Interviewer: What is the target, and where does the binder sit?

Designer: It is a Rhodococcus methyltransferase, possibly a single domain. The binder, a nanobody, covers a helical surface and a neighbouring strand. All structures and effects here are predictions from a model, untested by experiment.

Interviewer: The target sequence is: MTERSHIEDVEFLLDVLDARPGTSVLAIDAGPASAVVAENVGPHGRVRVAPSVTRAHEFAQREKFDRIYALDIPDLREDTAAAAALAPLLTDDGQLWVIDGAGPGEDTGTVSMTVSTVLARAGFAIVDILERGSRVAVWAAVGQRHHG

The starting nanobody is: EVQLLESGGGLVQPGGSLRLSCAASGFIFRLAFMSWVRQAPGKGPEWVSGIGYNERSTYYADSVQGRFTISRDNSKNTLYLQMNSLRAEDTAVYYCARIPWTLINGEYVPGELVSRGQGTLVTVSS

A model of the two together, with the target as the first chain:
Amino acid sequence: MTERSHIEDVEFLLDVLDARPGTSVLAIDAGPASAVVAENVGPHGRVRVAPSVTRAHEFAQREKFDRIYALDIPDLREDTAAAAALAPLLTDDGQLWVIDGAGPGEDTGTVSMTVSTVLARAGFAIVDILERGSRVAVWAAVGQRHHG
Amino acid sequence: EVQLLESGGGLVQPGGSLRLSCAASGFIFRLAFMSWVRQAPGKGPEWVSGIGYNERSTYYADSVQGRFTISRDNSKNTLYLQMNSLRAEDTAVYYCARIPWTLINGEYVPGELVSRGQGTLVTVSS
Repeated sequence: MTERSHIEDVEFLLDVLDARPGTSVLAIDAGPASAVVAENVGPHGRVRVAPSVTRAHEFAQREKFDRIYALDIPDLREDTAAAAALAPLLTDDGQLWVIDGAGPGEDTGTVSMTVSTVLARAGFAIVDILERGSRVAVWAAVGQRHHG
Repeated sequence: EVQLLESGGGLVQPGGSLRLSCAASGFIFRLAFMSWVRQAPGKGPEWVSGIGYNERSTYYADSVQGRFTISRDNSKNTLYLQMNSLRAEDTAVYYCARIPWTLINGEYVPGELVSRGQGTLVTVSS
């Protein structure tokens, strides 16, 4: 069960990120899923790993990313300023994915609404919310852009 | 231990077809990005094709685009390469491969091309 659940969680992550060769990714992820992401973006892509949202700028090293994902990061359920700090790290068409899960007695809709509220207050546009089992993924983008 | 076993090579005439197989074990195959790499006599290795963890994310070198089709069967831990319209320049030893990735100072970098099998020889000749 635990090993199978881990594989399914990593498949969900890969599905939402659209892990294509050449993609640049900032992974806010303390666990091992980022290695699988790296394998799927390949040598023309890039994966950097930050252990927490507060250290994301440090680990981004002045780079911008096509994808930023945060996996099981408690700050993103409550800390609007921490969430807002991620926006400058995205490329112009970059996607922020906040992936979290409903624990025992917790409803996935509540989790997705909590995360969405934090991200919206941080200035992100919420593009979509995906659910699979007890997992939720909230897709956010920097606000509307003017074509230049 | 990662094990990759290629098969299906042989002698074929120009314009012919072959299907290569690769049996995989020792890792979670269905999450891996898998590749075919070939090495012609006296040349360095050449990446041919890759397939992502899902069966629809397929990629090809320009030299084989439109002629080769990569596929996988995750229930059998098997990678395939369908090679059509074969040409003399396709003559090579074909390997299935998985590139390990190592986290160094907060960034994943590619390791050596460590995980490959012994290869299967494809000879395209009249």

How do we follow the replacements?

Designer: Each round is compared with the reference, the best design so far. Replaced residues are the binder's, and those they touch are the target's. Numbering is sequential along each chain, not by antibody convention.

Interviewer: What do E107W and Y108S do in CDR3?

Designer: Glu107 forms a salt bridge with Arg48, while Tyr108 lies against Ser34, Ala35, Ala38, Val47 and Val49. The pair ranks far worse. No reliable placement emerges, possibly because serine cannot fill the ring's space, though either replacement could contribute.

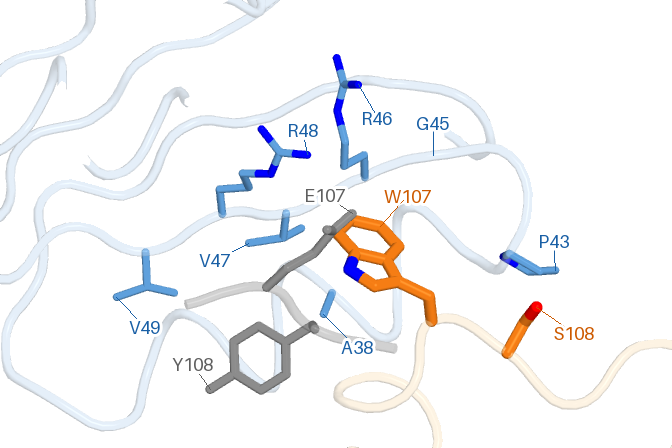
Y108S and E107W overlaid on the reference pose near target Arg46, Val47 and Arg48, with old side chains gray, new ones orange and target residues blue. Throughout, dashed lines are the polar contacts of just the one model drawn; the text counts only contacts that most of the models share.

Interviewer: And F33A with Y108T?

Designer: Phe33 in CDR1 touches Glu39 and Asn40; Tyr108 spans helix and strand. Binding is predicted to diminish sharply. The model cannot settle on a complex, perhaps because both smaller side chains leave gaps.

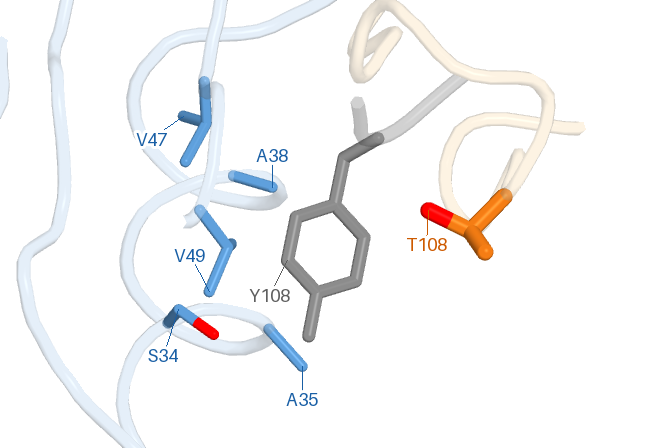
Y108T overlaid on the reference pose, beside target Ser34, Ala38 and Val49.

Interviewer: What about F33L and E107A?

Designer: Phe33 meets Glu39 and Asn40, and Glu107 lies along Arg46 and Arg48. The predicted effect is strongly negative. With no dependable structure, I cannot tell altered packing from lost charge as the cause.

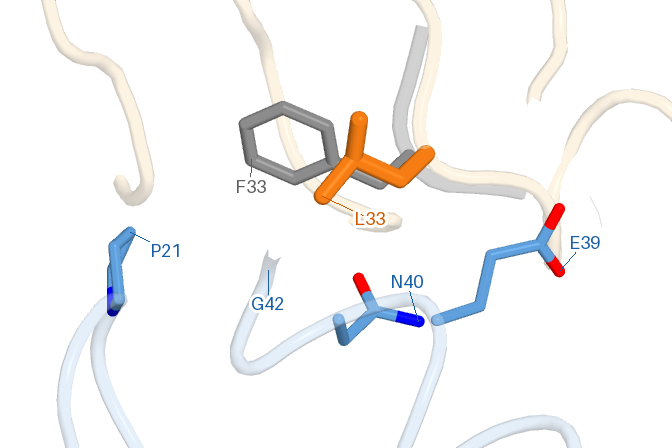
F33L near target Glu39 and Asn40.

Interviewer: How about Y53N with Y108V?

Designer: Tyr53 in CDR2 hydrogen-bonds to Leu14, Asp15 and Asn40, and Tyr108 to Ser34, Ala35 and Val47. This variant is far less likely to bind, by the model. Its position is uncertain; losing both rings plausibly weakens separate anchors.

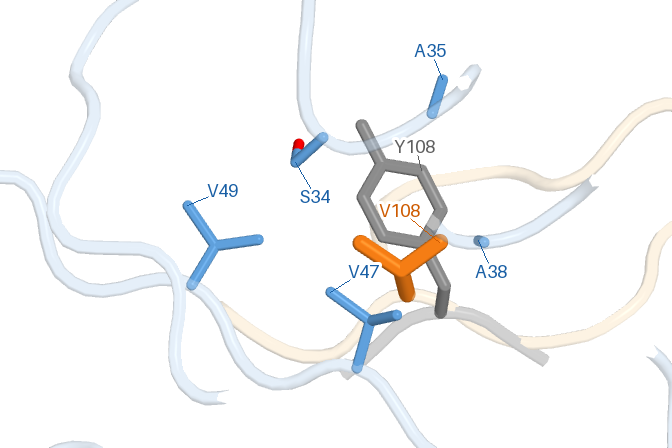
Y108V beside target Ala35, Ala38 and Val47.

Interviewer: What happens with W101P and L113S?

Designer: In CDR3, Trp101 covers Ala38, Glu39, Gly42 and Pro43, while Leu113 makes no lasting contact. The pair ranks better and becomes the reference. Pro101 keeps only Ala38 and Glu39, and Ser113 stays off the interface. Proline may stiffen the loop, but neither replacement is isolated.

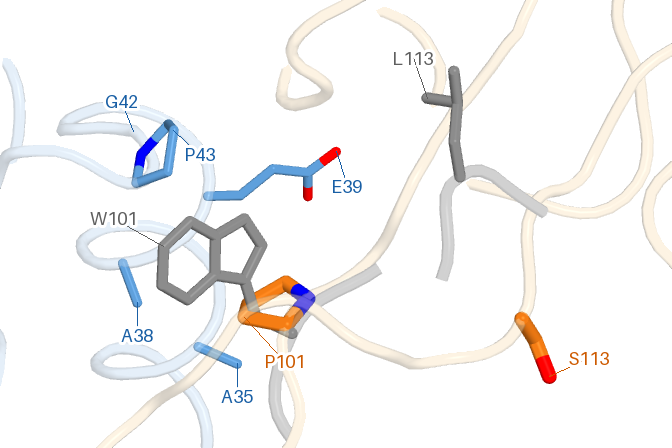
W101P and L113S, with target Ala38, Glu39 and Pro43.

Interviewer: And F33Y with Y53L?

Designer: Phe33 now rests on Glu39, while Tyr53 touches Leu14 and Asn40 and hydrogen-bonds to Asp15. These replacements are predicted to be very damaging. Tyr33 reaches Pro43, Leu53 abandons Leu14 and Asp15, and binder Leu31 loses Ile7, Glu11 and its bond to Asn40, suggesting that the loops slip.

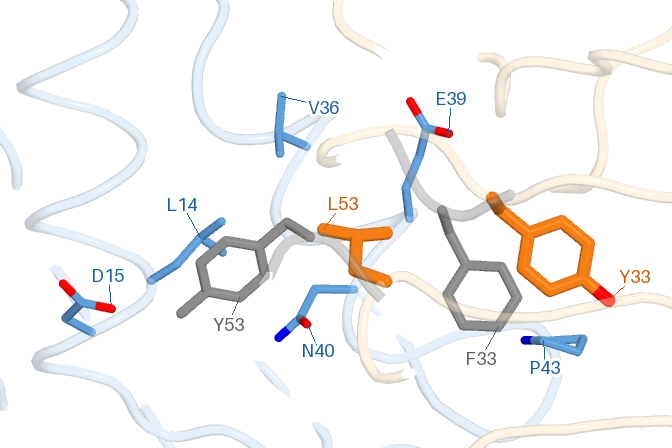
Y53L and F33Y among target Leu14, Asp15, Glu39 and Pro43.

Interviewer: What do I28Y and E107I change?

Designer: Ile28 in CDR1 touches Ile7, and Glu107 now pairs with both Arg46 and Arg48. The variant ranks worse. Tyr28 adds a hydrogen bond to Glu3, but Ile107 offers the arginines no polar partner, which may outweigh that gain.

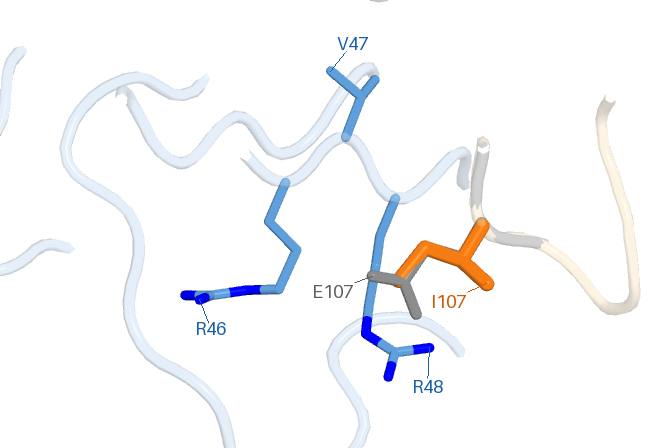
E107I beside target Arg46 and Arg48.

Interviewer: How do L31F and F33Q fare?

Designer: Leu31 in CDR1 nestles against Ile7, Val10 and Glu11, and Phe33 against Glu39. Predicted binding diminishes greatly. Phe31 adds Leu14 and Val36, and Gln33 keeps Glu39, but binder Tyr53 loses its Asp15 bond and binder Tyr59 leaves Pro21. The bulkier ring may displace CDR2.

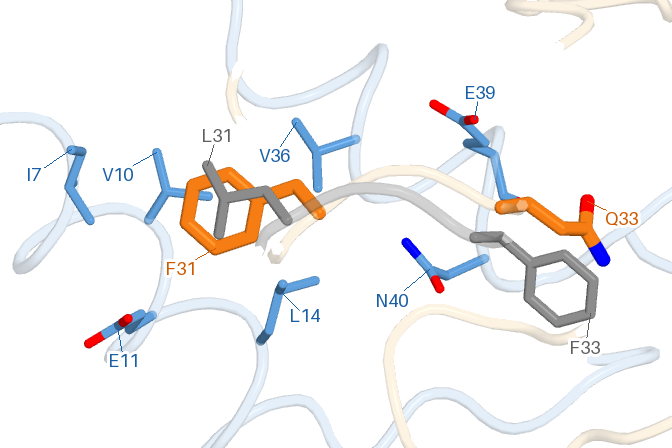
L31F and F33Q with target Ile7, Leu14, Val36 and Glu39.

Interviewer: What about E107Q and Y108F?

Designer: Glu107 bridges both arginines, and Tyr108's hydroxyl bonds to Ser34 and Ala35. The pair is predicted to be tolerated, ranking about level, so the reference stays. Gln107 hydrogen-bonds to Arg48, and Phe108 keeps the packing and backbone bond to Val47, though binder Leu103 leaves Val49. The ring apparently matters more than its hydroxyl.

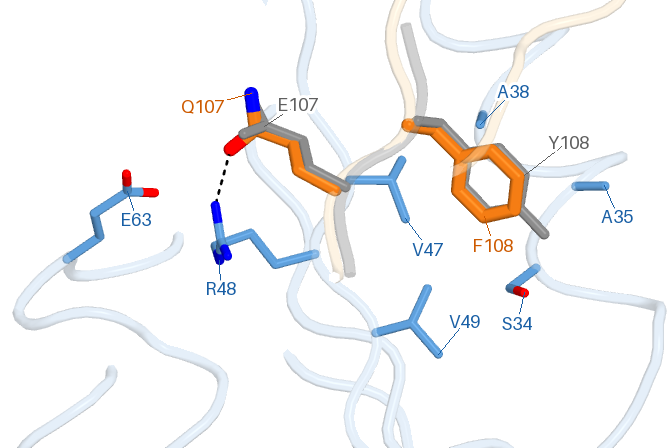
Y108F and E107Q near target Ser34, Val47 and Arg48.

Interviewer: And G52N with G111P?

Designer: Gly52 in CDR2 only grazes Asn40, and Gly111 in CDR3 has no regular partner. The predicted effect is neutral, and neither is kept. Contacts at both positions remain marginal or absent, which may be why.

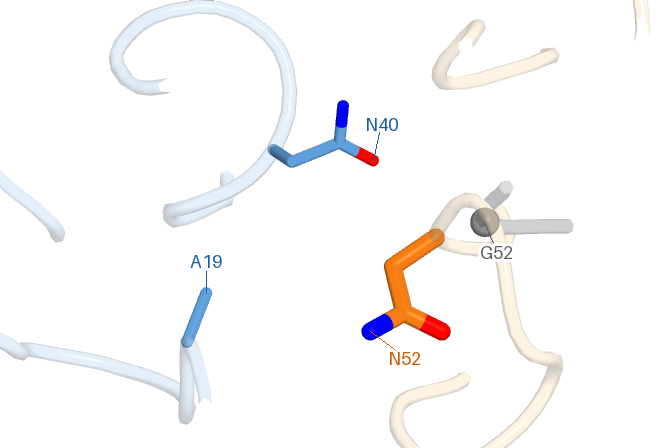
G52N near target Ala19 and Asn40.

Interviewer: What comes of Y53P and P101V?

Designer: Tyr53 engages Leu14, Asp15 and Asn40, while Pro101 touches Ala38 and Glu39. This ranks far worse. Val101 adds Ala35, but Pro53 retains only Leu14, and binder Leu31 loses Glu11 and its Asn40 bond. Proline lacks a backbone amide hydrogen, which could disrupt bonding around Asn40.

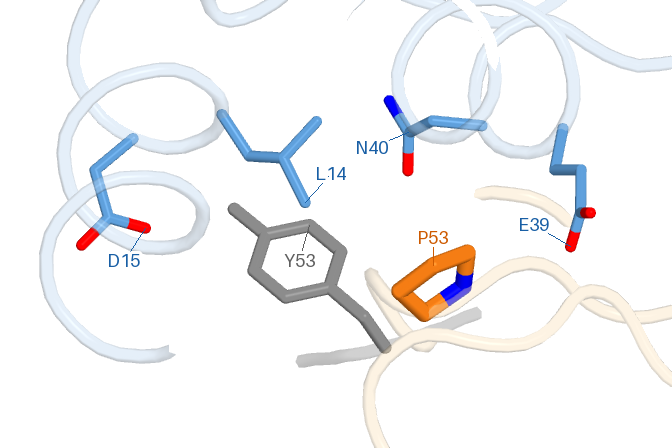
Y53P with target Leu14, Asp15 and Asn40.

Interviewer: How about Y53W and P101W?

Designer: Tyr53 supplies the Asp15 hydrogen bond, and Pro101 sits over Ala38 and Glu39. By the model, the variant is less likely to bind. Trp53 packs broadly without that bond, while Trp101 regains Gly42 and Pro43. Extra surface seemingly cannot offset losing the hydroxyl, the proline or both.

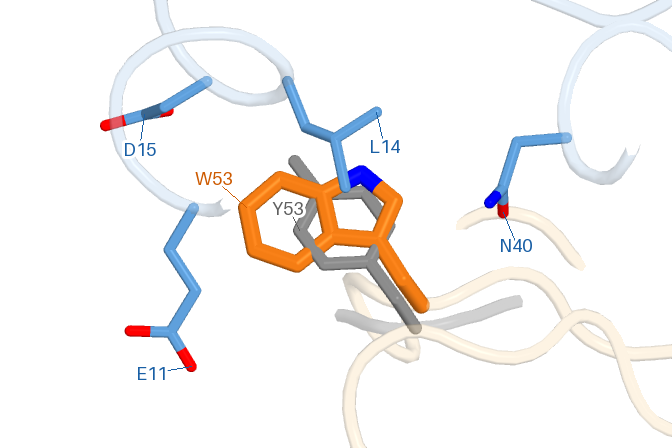
Y53W beside target Glu11, Leu14 and Asp15.

Interviewer: And R30K with Y53R?

Designer: Arg30 in CDR1 lies on Ile7 and pairs with Glu11; Tyr53 links Leu14, Asp15 and Asn40. The predicted effect is negative. Lys30 keeps the salt bridge and Arg53 makes one with Asp15, but position 53 loses Asn40 and binder Leu31 leaves Ile7. Matching charge seems a poor substitute for fit.

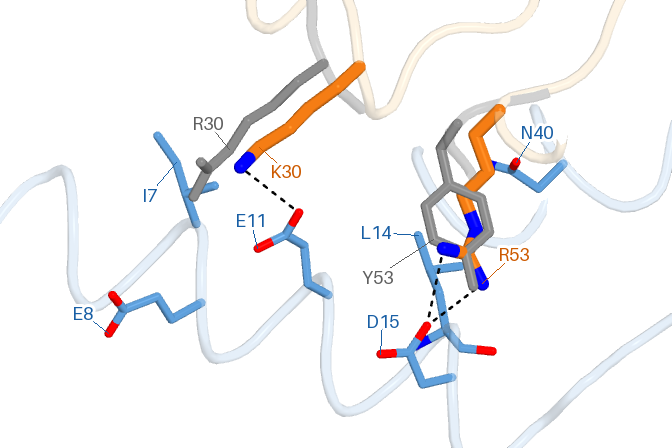
Y53R and R30K with target Glu11, Asp15 and Asn40.

Interviewer: What do R30Y and G106L do?

Designer: Arg30 contacts Ile7 and Glu11, and Gly106 in CDR3 bonds backbone to backbone with Val49. The pair is predicted to be severely damaging. No trustworthy arrangement appears; glycine may permit a backbone shape that leucine resists, although Tyr30 could also contribute.

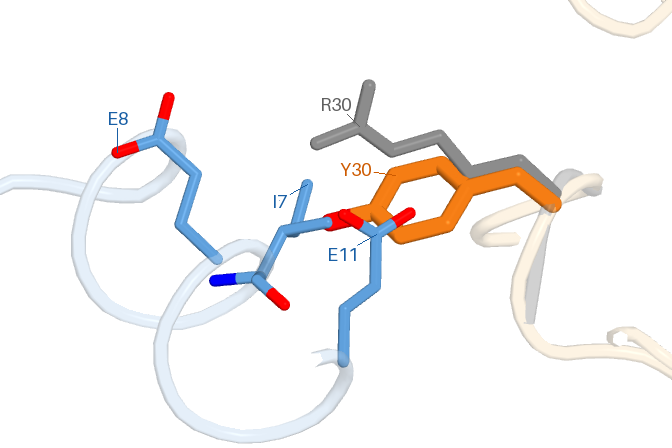
R30Y overlaid on the reference pose, near target Ile7, Glu8 and Glu11.

Interviewer: What about I28T and R30S?

Designer: Both original residues touch Ile7, and Arg30 has its Glu11 salt bridge. Together the replacements are predicted to boost binding, and they join the reference. Thr28 keeps Ile7, Ser30 hardly reaches the target, and binder Pro110 gains Pro43. Smaller side chains may let the nanobody settle differently.

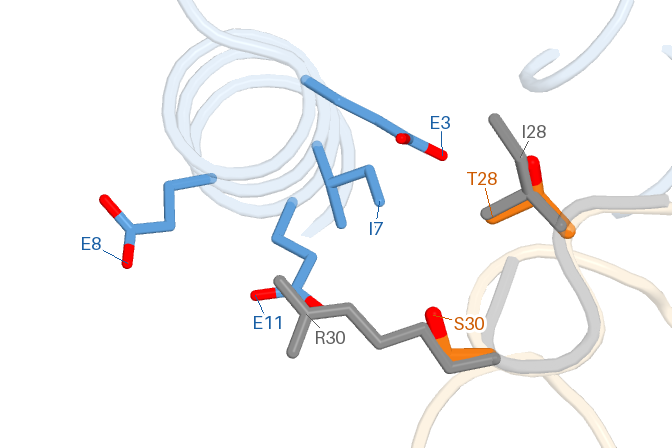
R30S and I28T beside target Ile7 and Glu11.

Interviewer: And I99R with T102I?

Designer: Neither CDR3 residue consistently touches the target. The pair is predicted to be advantageous and is carried forward. The new residues make no stable contact either, so contacts do not explain the gain.

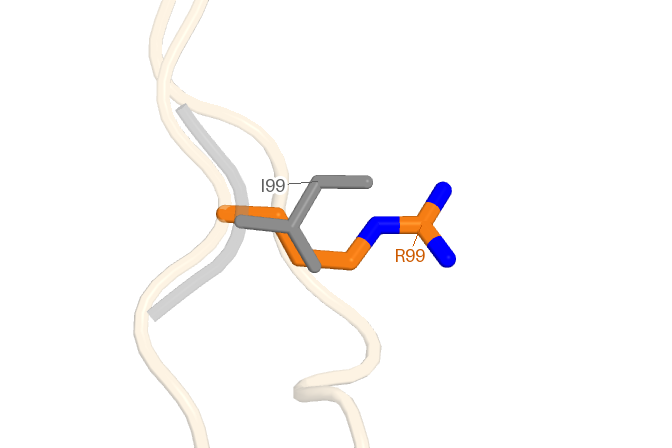
I99R, with no target residue close enough to draw.

Interviewer: How do Y53M and G106R fare?

Designer: Tyr53 bonds to Leu14, Asp15 and Asn40, and Gly106 to Val49. The variant ranks far worse. Its placement is unresolved; losing the tyrosine's ring and hydroxyl, or glycine's flexibility, could be responsible.

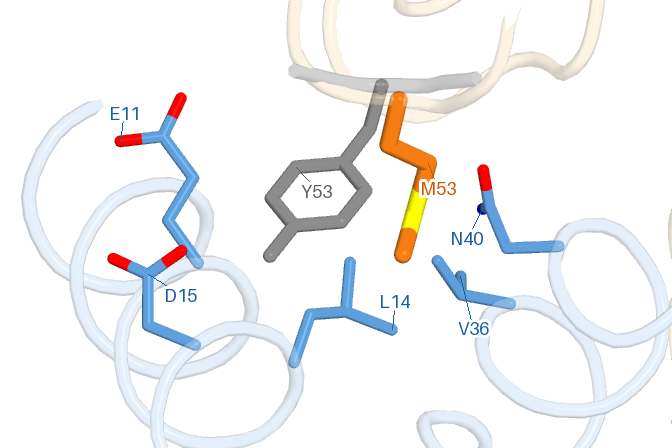
Y53M overlaid on the reference pose, near target Leu14, Asp15 and Asn40.

Interviewer: What happens with F33R and Y59I?

Designer: Phe33 contacts Glu39, and Tyr59 in CDR2 touches Pro21. The ranking is essentially unchanged, so the reference stands. Arg33 keeps the backbone bond to Glu39 and lies against Glu39 and Asn40, while Ile59 loses Pro21. That contact may be dispensable, or arginine may compensate.

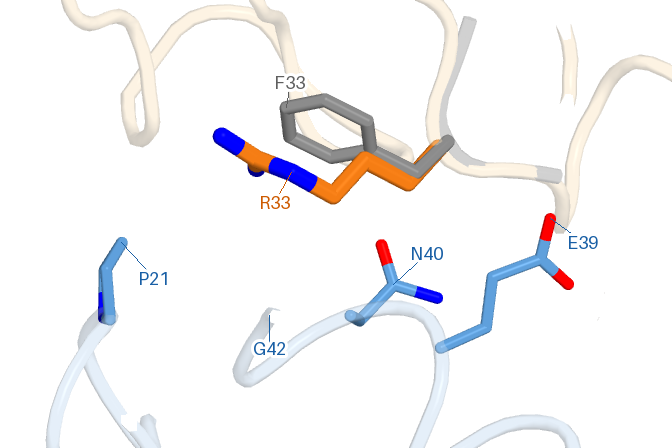
F33R near target Pro21, Glu39 and Asn40.

Interviewer: Which design is best overall?

Designer: The one carrying I28T, R30S, I99R, W101P, T102I and L113S. It ranks far better than the start, with a confidently predicted interface.

Its sequence is: EVQLLESGGGLVQPGGSLRLSCAASGFTFSLAFMSWVRQAPGKGPEWVSGIGYNERSTYYADSVQGRFTISRDNSKNTLYLQMNSLRAEDTAVYYCARRPPILINGEYVPGESVSRGQGTLVTVSS

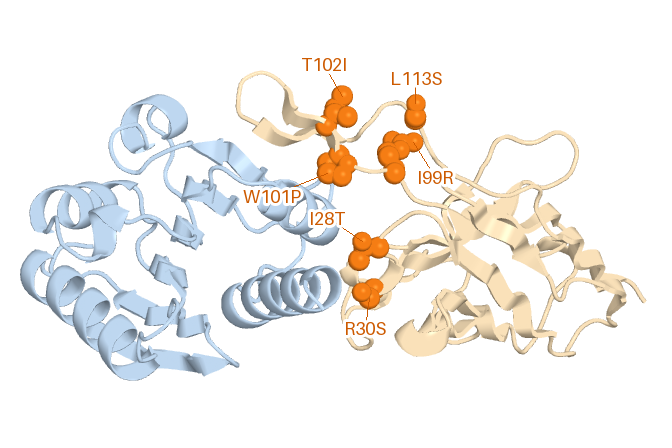
The final complex, with the target pale blue, the binder pale orange and side chains that differ from the start as orange spheres.

Interviewer: What does this target want from a binder?

Designer: Replacements come in pairs, so lessons about single positions are inferences. On the helices, the predictions favor binder Leu31 against Ile7, Val10 and Glu11, and binder Tyr53 combining packing on Leu14 with a hydrogen bond to Asp15. Both use their backbones to hold Asn40, while binder Arg98 pairs with Glu39.

Along the strand, they favor glycine at binder position 106 and an aromatic ring at 108, with backbone bonds to Val49 and Val47. Between them, glutamate or glutamine at 107 suits the target's arginines. Small polar residues at binder positions 28 and 30 and proline at 101 accompany predicted gains, and 33 can accommodate phenylalanine or arginine.

The predictions argue against replacing Tyr53 or Gly106, shrinking position 108, enlarging Leu31 or making 107 hydrophobic. Added contacts and salt bridges appear to count for little when those anchors are disturbed.